# A minibinder against a betaproteobacterial endopeptidase

The target was an endopeptidase from Betaproteobacteria, possibly a single domain of it.

Target sequence: MATDGVQAVFASVHNLPMDPLDTVEIENEAARRADAAALAARTEIDDVKWLMANKRGRRIANRLLQQAGVFRLSFSTNALQMSFNEGNRNSGLRFLAMLTEHCPERYAEMLKEANQ

Starting binder: MSESDRTFEEVERLIEGMDDEDRAEGQQFLELARAFRALARAVKDGEDRRAIYRHGAQQMRENREELAANGLLSEAVEKLVEALLRQFERAIQ

Predicted starting complex, target first:
Amino acid sequence: MATDGVQAVFASVHNLPMDPLDTVEIENEAARRADAAALAARTEIDDVKWLMANKRGRRIANRLLQQAGVFRLSFSTNALQMSFNEGNRNSGLRFLAMLTEHCPERYAEMLKEANQ
Amino acid sequence: MSESDRTFEEVERLIEGMDDEDRAEGQQFLELARAFRALARAVKDGEDRRAIYRHGAQQMRENREELAANGLLSEAVEKLVEALLRQFERAIQ
Repeated sequence: MATDGVQAVFASVHNLPMDPLDTVEIENEAARRADAAALAARTEIDDVKWLMANKRGRRIANRLLQQAGVFRLSFSTNALQMSFNEGNRNSGLRFLAMLTEHCPERYAEMLKEANQ
Repeated sequence: MSESDRTFEEVERLIEGMDDEDRAEGQQFLELARAFRALARAVKDGEDRRAIYRHGAQQMRENREELAANGLLSEAVEKLVEALLRQFERAIQ
């Protein structure tokens, strides 16, 4: 049956112009990039949780959110200032979304500390 | 359907009836209110939830005052903000 096993394997995929070893290399590199991206995303989440786990970090987060103006409406009679405010706000909104998703209780703690 | 969901749907309908300038402002208030509601719904402690809604109401009032001071607060947008504030005040109780 498979007395020419190496030939039979290549015969069953010989319609492919590409060396099977090259295909495995491409798939391994894609998997490696996906693993690296997943690790980076997890690391970012862990860093945000670390920041919010202590009072100094919460004070920093509150200042950054306030400076970004995430809760300010974007209106102005000055178009240049409005464009600058929108860019600043988008960065802060991404951070706020991470707080909402991953450490909302720490956000509430931050608010109570800021009102003291 | 919750009273909060009903209020937010009514606000969405108000925005659709606004002119372009009012709609842009109304949409920003709606998004702000959505962000605070999402934060509040994510916490389990009732006092934490009330603190978030209280902060959100404060932010909406400050934005309304700034629009008014600049002559940019229409009756349509004011009506929308009042609806959102009433909902937040109920949640604070």

Every structure here was predicted, and every verdict on binding was computed from those structures rather than measured.

## Contacts along binder helices 2 and 3

The first mutant had proline in place of Ala42 and aspartate in place of Asn63. Ala42, in helix 2, had rested against the target's Pro104, while Asn63, in helix 3, had hydrogen-bonded to the backbone of target Phe71 and Leu73 and touched Arg72 and Leu73. The pair made predicted binding far worse, and the complex could not be modelled reliably. Proline can disrupt a helix and aspartate lacks asparagine's amide donor, so either could have been responsible.

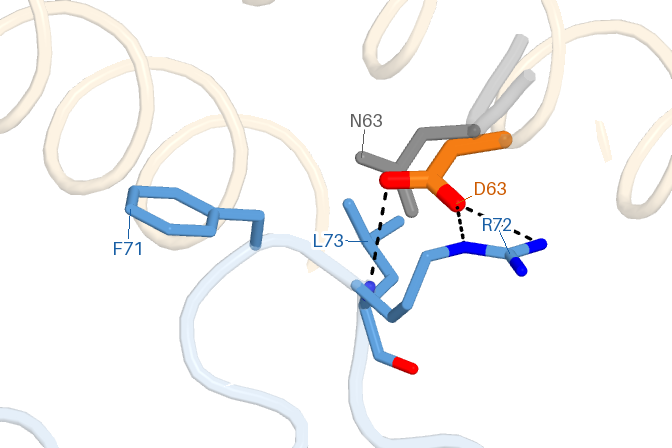
Aspartate in place of Asn63 near target Phe71, Arg72 and Leu73, with the old side chain gray, the new one orange and target residues blue. Each close-up shows one of several predicted models, with close polar atoms joined by dashes; a bond that most other predictions lack is treated as absent in the text.

Next came isoleucine in place of Leu39, a helix 2 residue lying against the target's helical Thr100 and Tyr107. Given this substitution, the binder was expected to bind better, and it became the incumbent. Ile39 kept the same partners, while binder Ala51 reached target Lys112, and binder Ala42 and Val43 drew away from target Pro104 and Glu105, respectively. Branching nearer the backbone may have seated the helix more favorably.

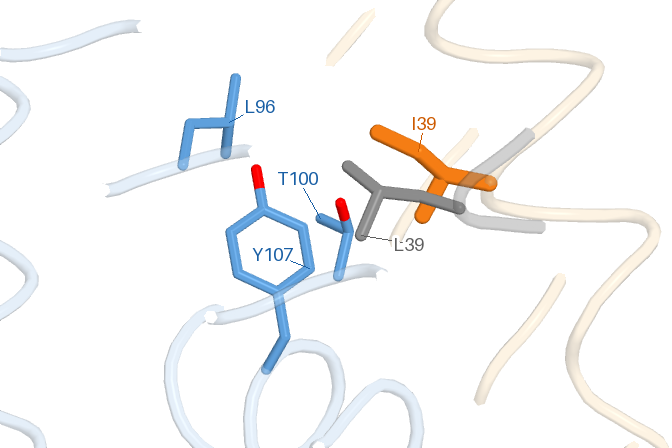
Isoleucine in place of Leu39, with target Leu96, Thr100 and Tyr107.

In helix 3, tyrosine was tried in place of Gln59, which had touched the target's Phe71 and hydrogen-bonded to its Arg72. Predicted engagement of the target waned sharply. The tyrosine contacted both residues and hydrogen-bonded to target Gln66, but the bond to Arg72 went, as did binder His55's contact with Phe71. The rigid ring probably disturbed the packing around Phe71.

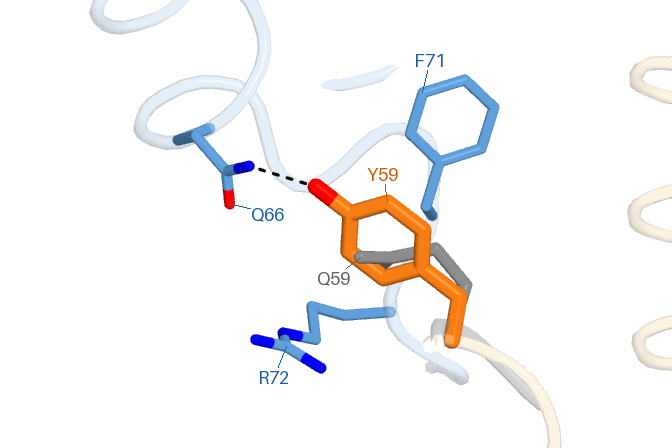
Tyrosine in place of Gln59, with target Gln66, Phe71 and Arg72.

The next mutant carried glutamate in place of Arg54, a helix 3 residue with no persistent target contact. This variant probably bound about as strongly as the incumbent. Glu54 also stayed clear of the target, which would explain why a charge reversal mattered so little, although binder Glu47 now touched target Lys112.

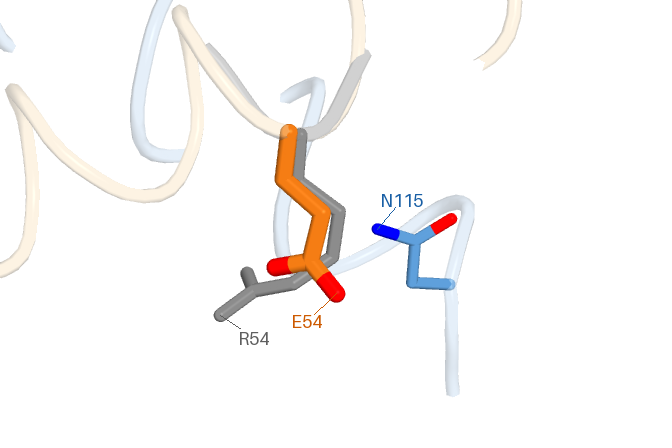
Glutamate in place of Arg54, with target Asn115.

At the end of helix 3, tyrosine went in place of Asn70, which had leaned on Phe71's loop neighbor in the target, Phe75. In the prediction, the target found this an essentially unchanged partner. Tyr70 still met Phe75, and binder Leu67 picked up target Leu73, but the extra aromatic surface apparently added little.

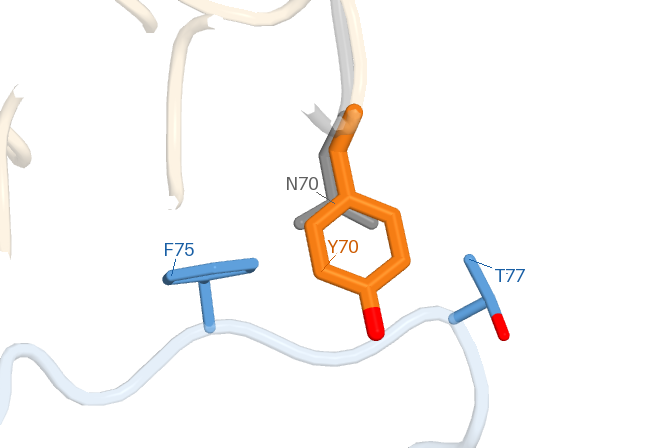
Tyrosine in place of Asn70, with target Phe75 and Thr77.

## Facing the target's helical surface

Glutamine was then put in place of Glu47, which only grazed target Lys112 from the start of helix 3. Bearing this substitution, the binder had much the same predicted strength. The glutamine was just as peripheral, suggesting that the negative charge had contributed little.

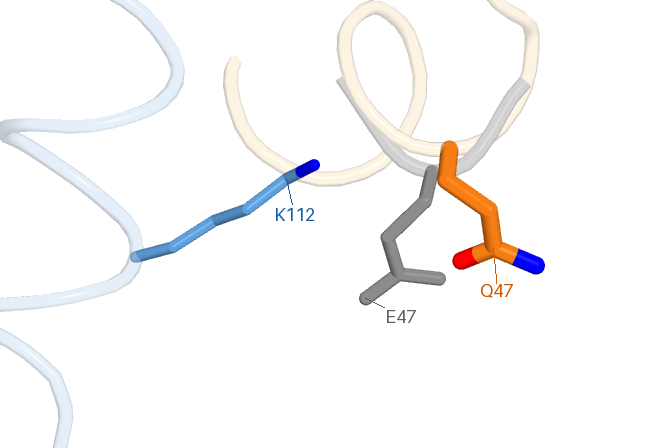
Glutamine in place of Glu47, with target Lys112.

Valine in place of Ile39 shortened the side chain facing target Thr100 and Tyr107. It made modelled binding worse. Valine touched both residues and kept the β-branch, but with one carbon fewer it presumably filled the space less well.

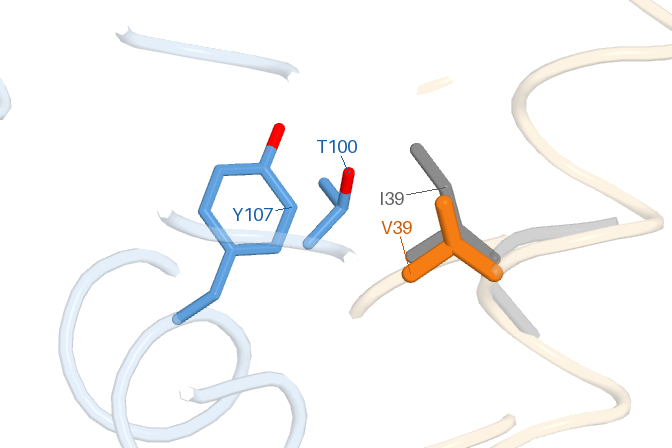
Valine in place of Ile39, with target Thr100 and Tyr107.

Early in helix 3, glycine was tried in place of Asp48, which had contacted target Ala108 and formed a salt bridge with Lys112. With glycine, the binder was predicted to bind better, and this mutant became the incumbent. Gly48 hardly reached either residue, but the binder's preceding loop engaged: Val43 met Ala108, the Lys44 backbone hydrogen-bonded to target Glu105, and Asp45 took over the salt bridge. Removing the side chain seems to have let that loop settle against the target.

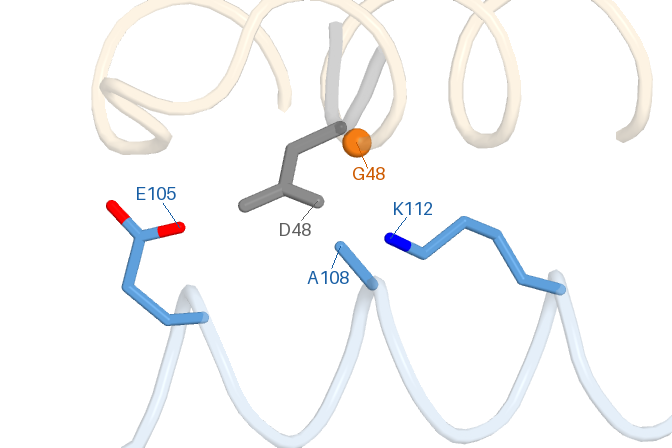
Glycine in place of Asp48, with target Glu105, Ala108 and Lys112.

On this background, leucine in place of Ile39 restored the original residue opposite target Thr100 and Tyr107. Computed engagement fell steeply. Leucine kept both contacts and added target Pro104, and binder Ile52 reached target Leu111, so the contacts alone did not explain the loss. Taken with the valine result, it suggested that the site suited both isoleucine's length and its branching.

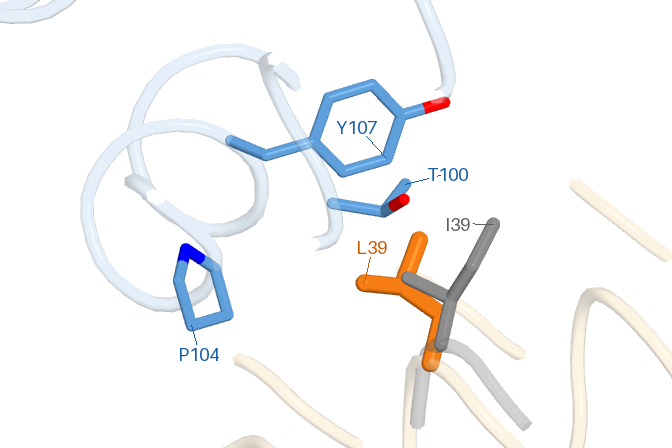
Leucine in place of Ile39, with target Thr100, Pro104 and Tyr107.

## The target's loop and helical face

One mutant combined lysine in place of Gln28 with valine in place of Ile52. Gln28, in helix 2, had touched target Leu73 and Ser74 and hydrogen-bonded to the Ser74 backbone; Ile52, in helix 3, had sat against target Tyr107 and Ala108. The variant probably bound about as strongly as the incumbent. Lys28 kept the hydrogen bond and the Leu73 contact, while Val52 shifted to target Leu111. Binder Glu25 and Phe29 also reached target Phe75, and the Asp45 backbone bonded to target Glu105. Either both substitutions were tolerated or their effects cancelled.

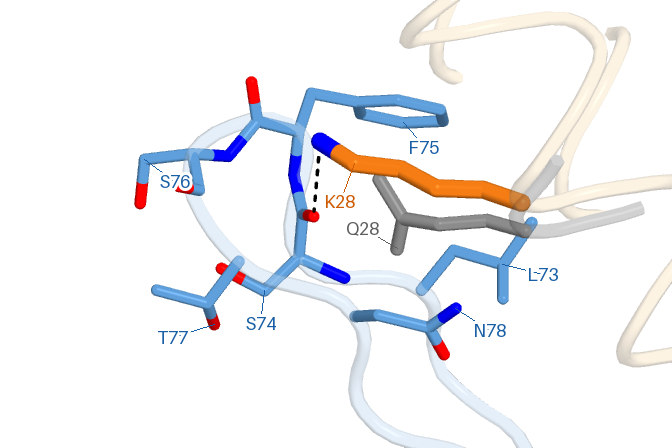
Lysine in place of Gln28, with the target loop from Leu73 to Asn78.

Another paired aspartate in place of Glu62 with lysine in place of Leu72. Glu62, in helix 3, had formed a salt bridge with target Arg72, and the binder's Leu72, in the following loop, had touched target Phe75. The target was predicted to find this an equivalent partner. The shorter Asp62 lost the bridge, while Lys72 hydrogen-bonded to the Phe75 backbone. Binder Glu25 and Phe29 joined Phe75 as binder Glu66 left it, and Gln28 lost its packing against target Ser74. The bridge looked dispensable, though the gains may have masked its loss.

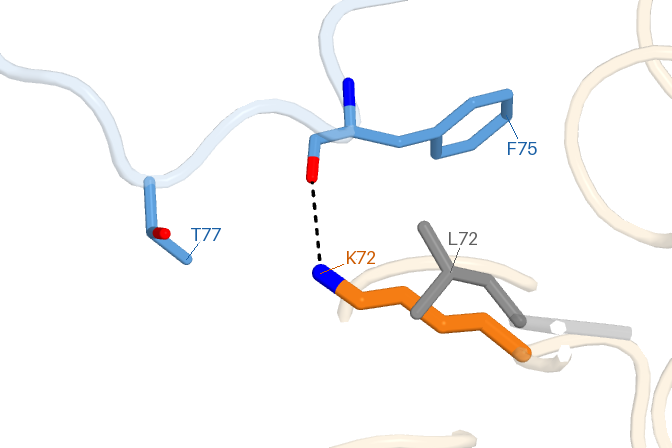
Lysine in place of binder Leu72, with target Phe75 and Thr77.

Phenylalanine in place of Ile52 enlarged the side chain opposite target Tyr107 and Ala108. So substituted, the binder was computed to bind far less strongly. The ring touched Tyr107 and Leu111 but left Ala108, and the backbone bond from binder Lys44 to target Glu105 disappeared. Its bulk probably pushed the neighboring loop away.

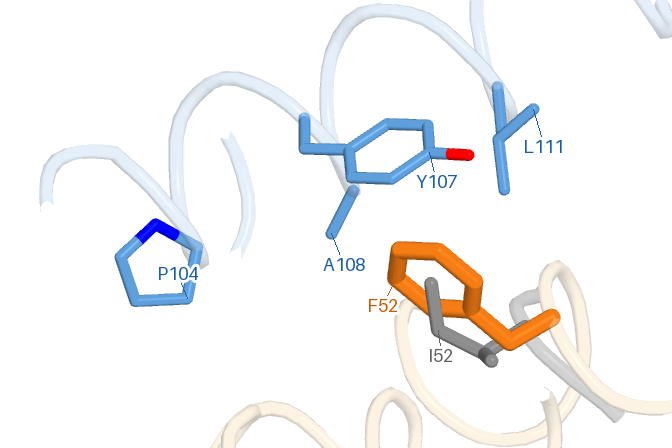
Phenylalanine in place of Ile52, with target Pro104, Tyr107, Ala108 and Leu111.

In that binder loop, methionine went in place of Lys44, whose contact was the backbone hydrogen bond to target Glu105. It made no appreciable difference to predicted binding. The bond survived, as one would expect of a main-chain interaction.

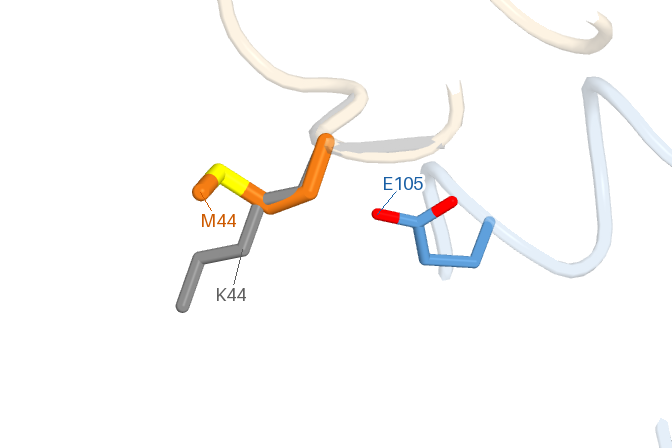
Methionine in place of Lys44, with target Glu105.

Arginine in place of Lys44 kept a positive charge at the same position beside target Glu105. Given arginine, the binder was likely to bind no differently. Again only the backbone bonded to the glutamate, and the guanidinium group found no salt bridge.

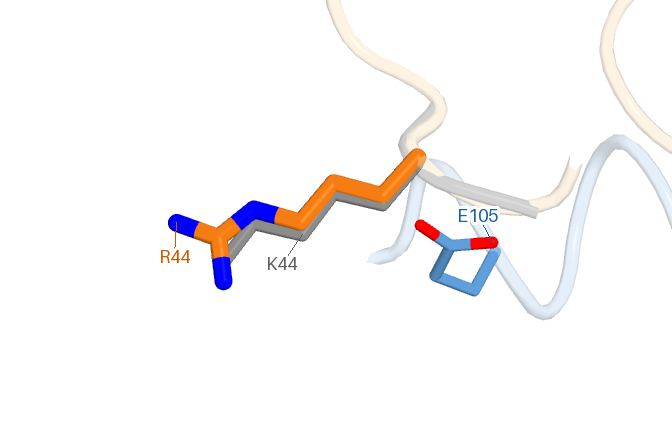
Arginine in place of Lys44, with target Glu105.

Late in helix 3, phenylalanine was tried in place of Leu67, which had rested on target Phe75. Modelled engagement persisted about unchanged. The ring reached target Leu73 as well as Phe75, so there appeared to be room for a larger hydrophobic residue but little reward for it.

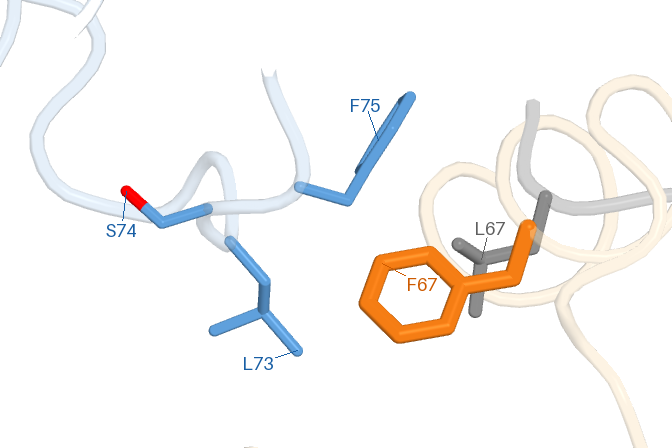
Phenylalanine in place of Leu67, with target Leu73, Ser74 and Phe75.

The next mutant had alanine in place of Ile52 and tyrosine in place of Leu72, altering the binder's contacts with target Tyr107 and Ala108 and with target Phe75, respectively. This variant probably bound far less strongly. Ala52 only brushed target Leu111, and Tyr72 made glancing contact with target Phe75 and Thr77. Lost hydrophobic packing at position 52 was a plausible cause, but tyrosine's share could not be separated out.

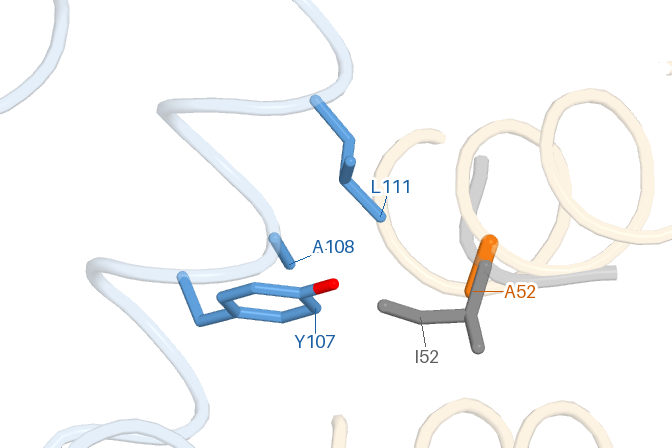
Alanine in place of Ile52, with target Tyr107, Ala108 and Leu111.

Leucine in place of Lys44 put a branched hydrophobic side chain on the residue whose backbone bonded to target Glu105. By prediction, the target found it neither a tighter nor a looser partner. The bond remained, as with methionine and arginine, so the main chain seemed to be what counted.

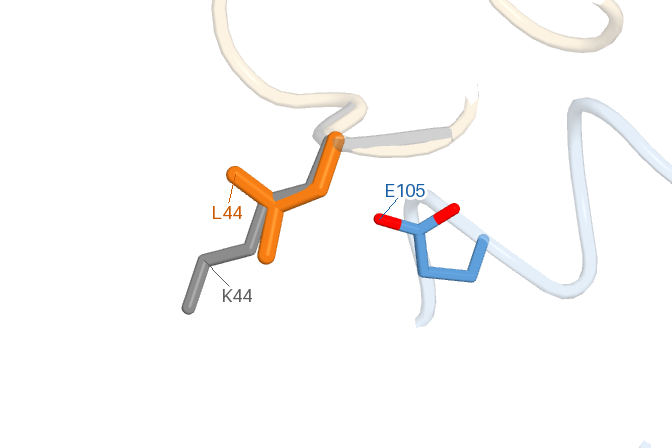
Leucine in place of Lys44, with target Glu105.

Serine was then put in place of Asn63, which had hydrogen-bonded to the backbone of target Phe71 and Leu73 and touched Leu73. Bearing serine, the binder was predicted to bind less strongly. Ser63 still touched Leu73 but made neither hydrogen bond, probably because its short hydroxyl side chain could not span the backbone groups that the amide had.

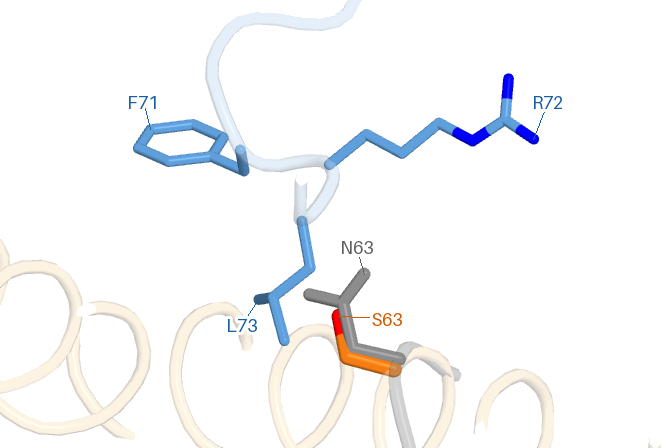
Serine in place of Asn63, with target Phe71, Arg72 and Leu73.

A further mutant combined lysine in place of Ala42 with lysine in place of Gln59. Ala42 had by now been only skimming target Pro104 and Glu105, while Gln59 had touched target Phe71 and hydrogen-bonded to target Arg72. Together the substitutions made predicted binding better, and this mutant became the incumbent. Lys42 formed a salt bridge with target Glu101 and lay against Pro104. Lys59 kept Phe71 but gave up the Arg72 bond, which therefore seemed inessential, and binder Glu25, Phe29 and Asn63 gained contact with target Phe75. The new salt bridge was an attractive explanation, but neither lysine was tested alone.

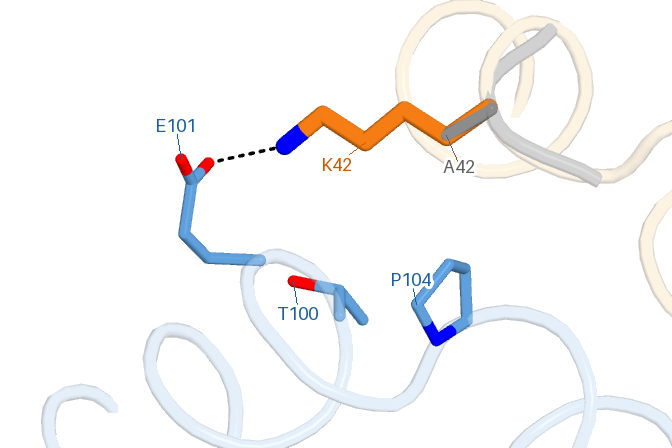
Lysine in place of Ala42, with target Thr100, Glu101 and Pro104.

## What the target wants from a binder

That last incumbent was the best design overall, carrying Ile39, Lys42, Gly48 and Lys59. Its interface was modelled with confidence, and its predicted binding was far better than that of the starting binder.

Final binder: MSESDRTFEEVERLIEGMDDEDRAEGQQFLELARAFRAIARKVKDGEGRRAIYRHGAQKMRENREELAANGLLSEAVEKLVEALLRQFERAIQ

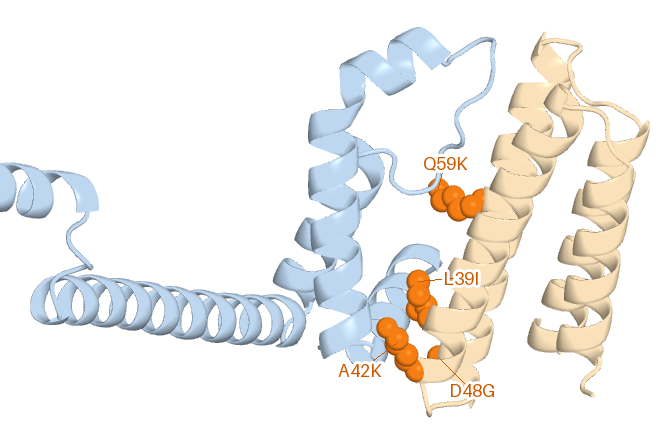
The whole final complex, with the target pale blue, the binder pale orange and the side chains that differ from the start as orange spheres.

On the target's helical face, the predictions favored closely fitted aliphatic side chains. Binder position 39 suited isoleucine, against target Thr100 and Tyr107, over leucine or valine. Position 52 suited isoleucine against target Tyr107 and Ala108, with valine tolerated in a double mutant. Glycine was favored at 48, where it accompanied a binder loop that bonded to target Glu105 through its backbone and to Lys112 through Asp45. Lysine at 42, facing target Glu101, was favored together with lysine at 59.

At the target's loop, the predictions favored asparagine at binder position 63, hydrogen-bonding to the backbone of Phe71 and Leu73. In the final model, binder Phe29, Leu32, Phe36, His55 and Leu67 supplied much of the packing around target Phe71, Leu73 and Phe75, although only Leu67 among them was varied. Binder positions 44, 47, 54, 67 and 70 accepted the substitutions tried without predicted benefit.

The predictions argued against phenylalanine at 52, tyrosine at 59 and serine at 63, and against pairing Pro42 with Asp63 or Ala52 with Tyr72. Overall, they favored a close fit and well-placed backbone hydrogen bonds over added bulk.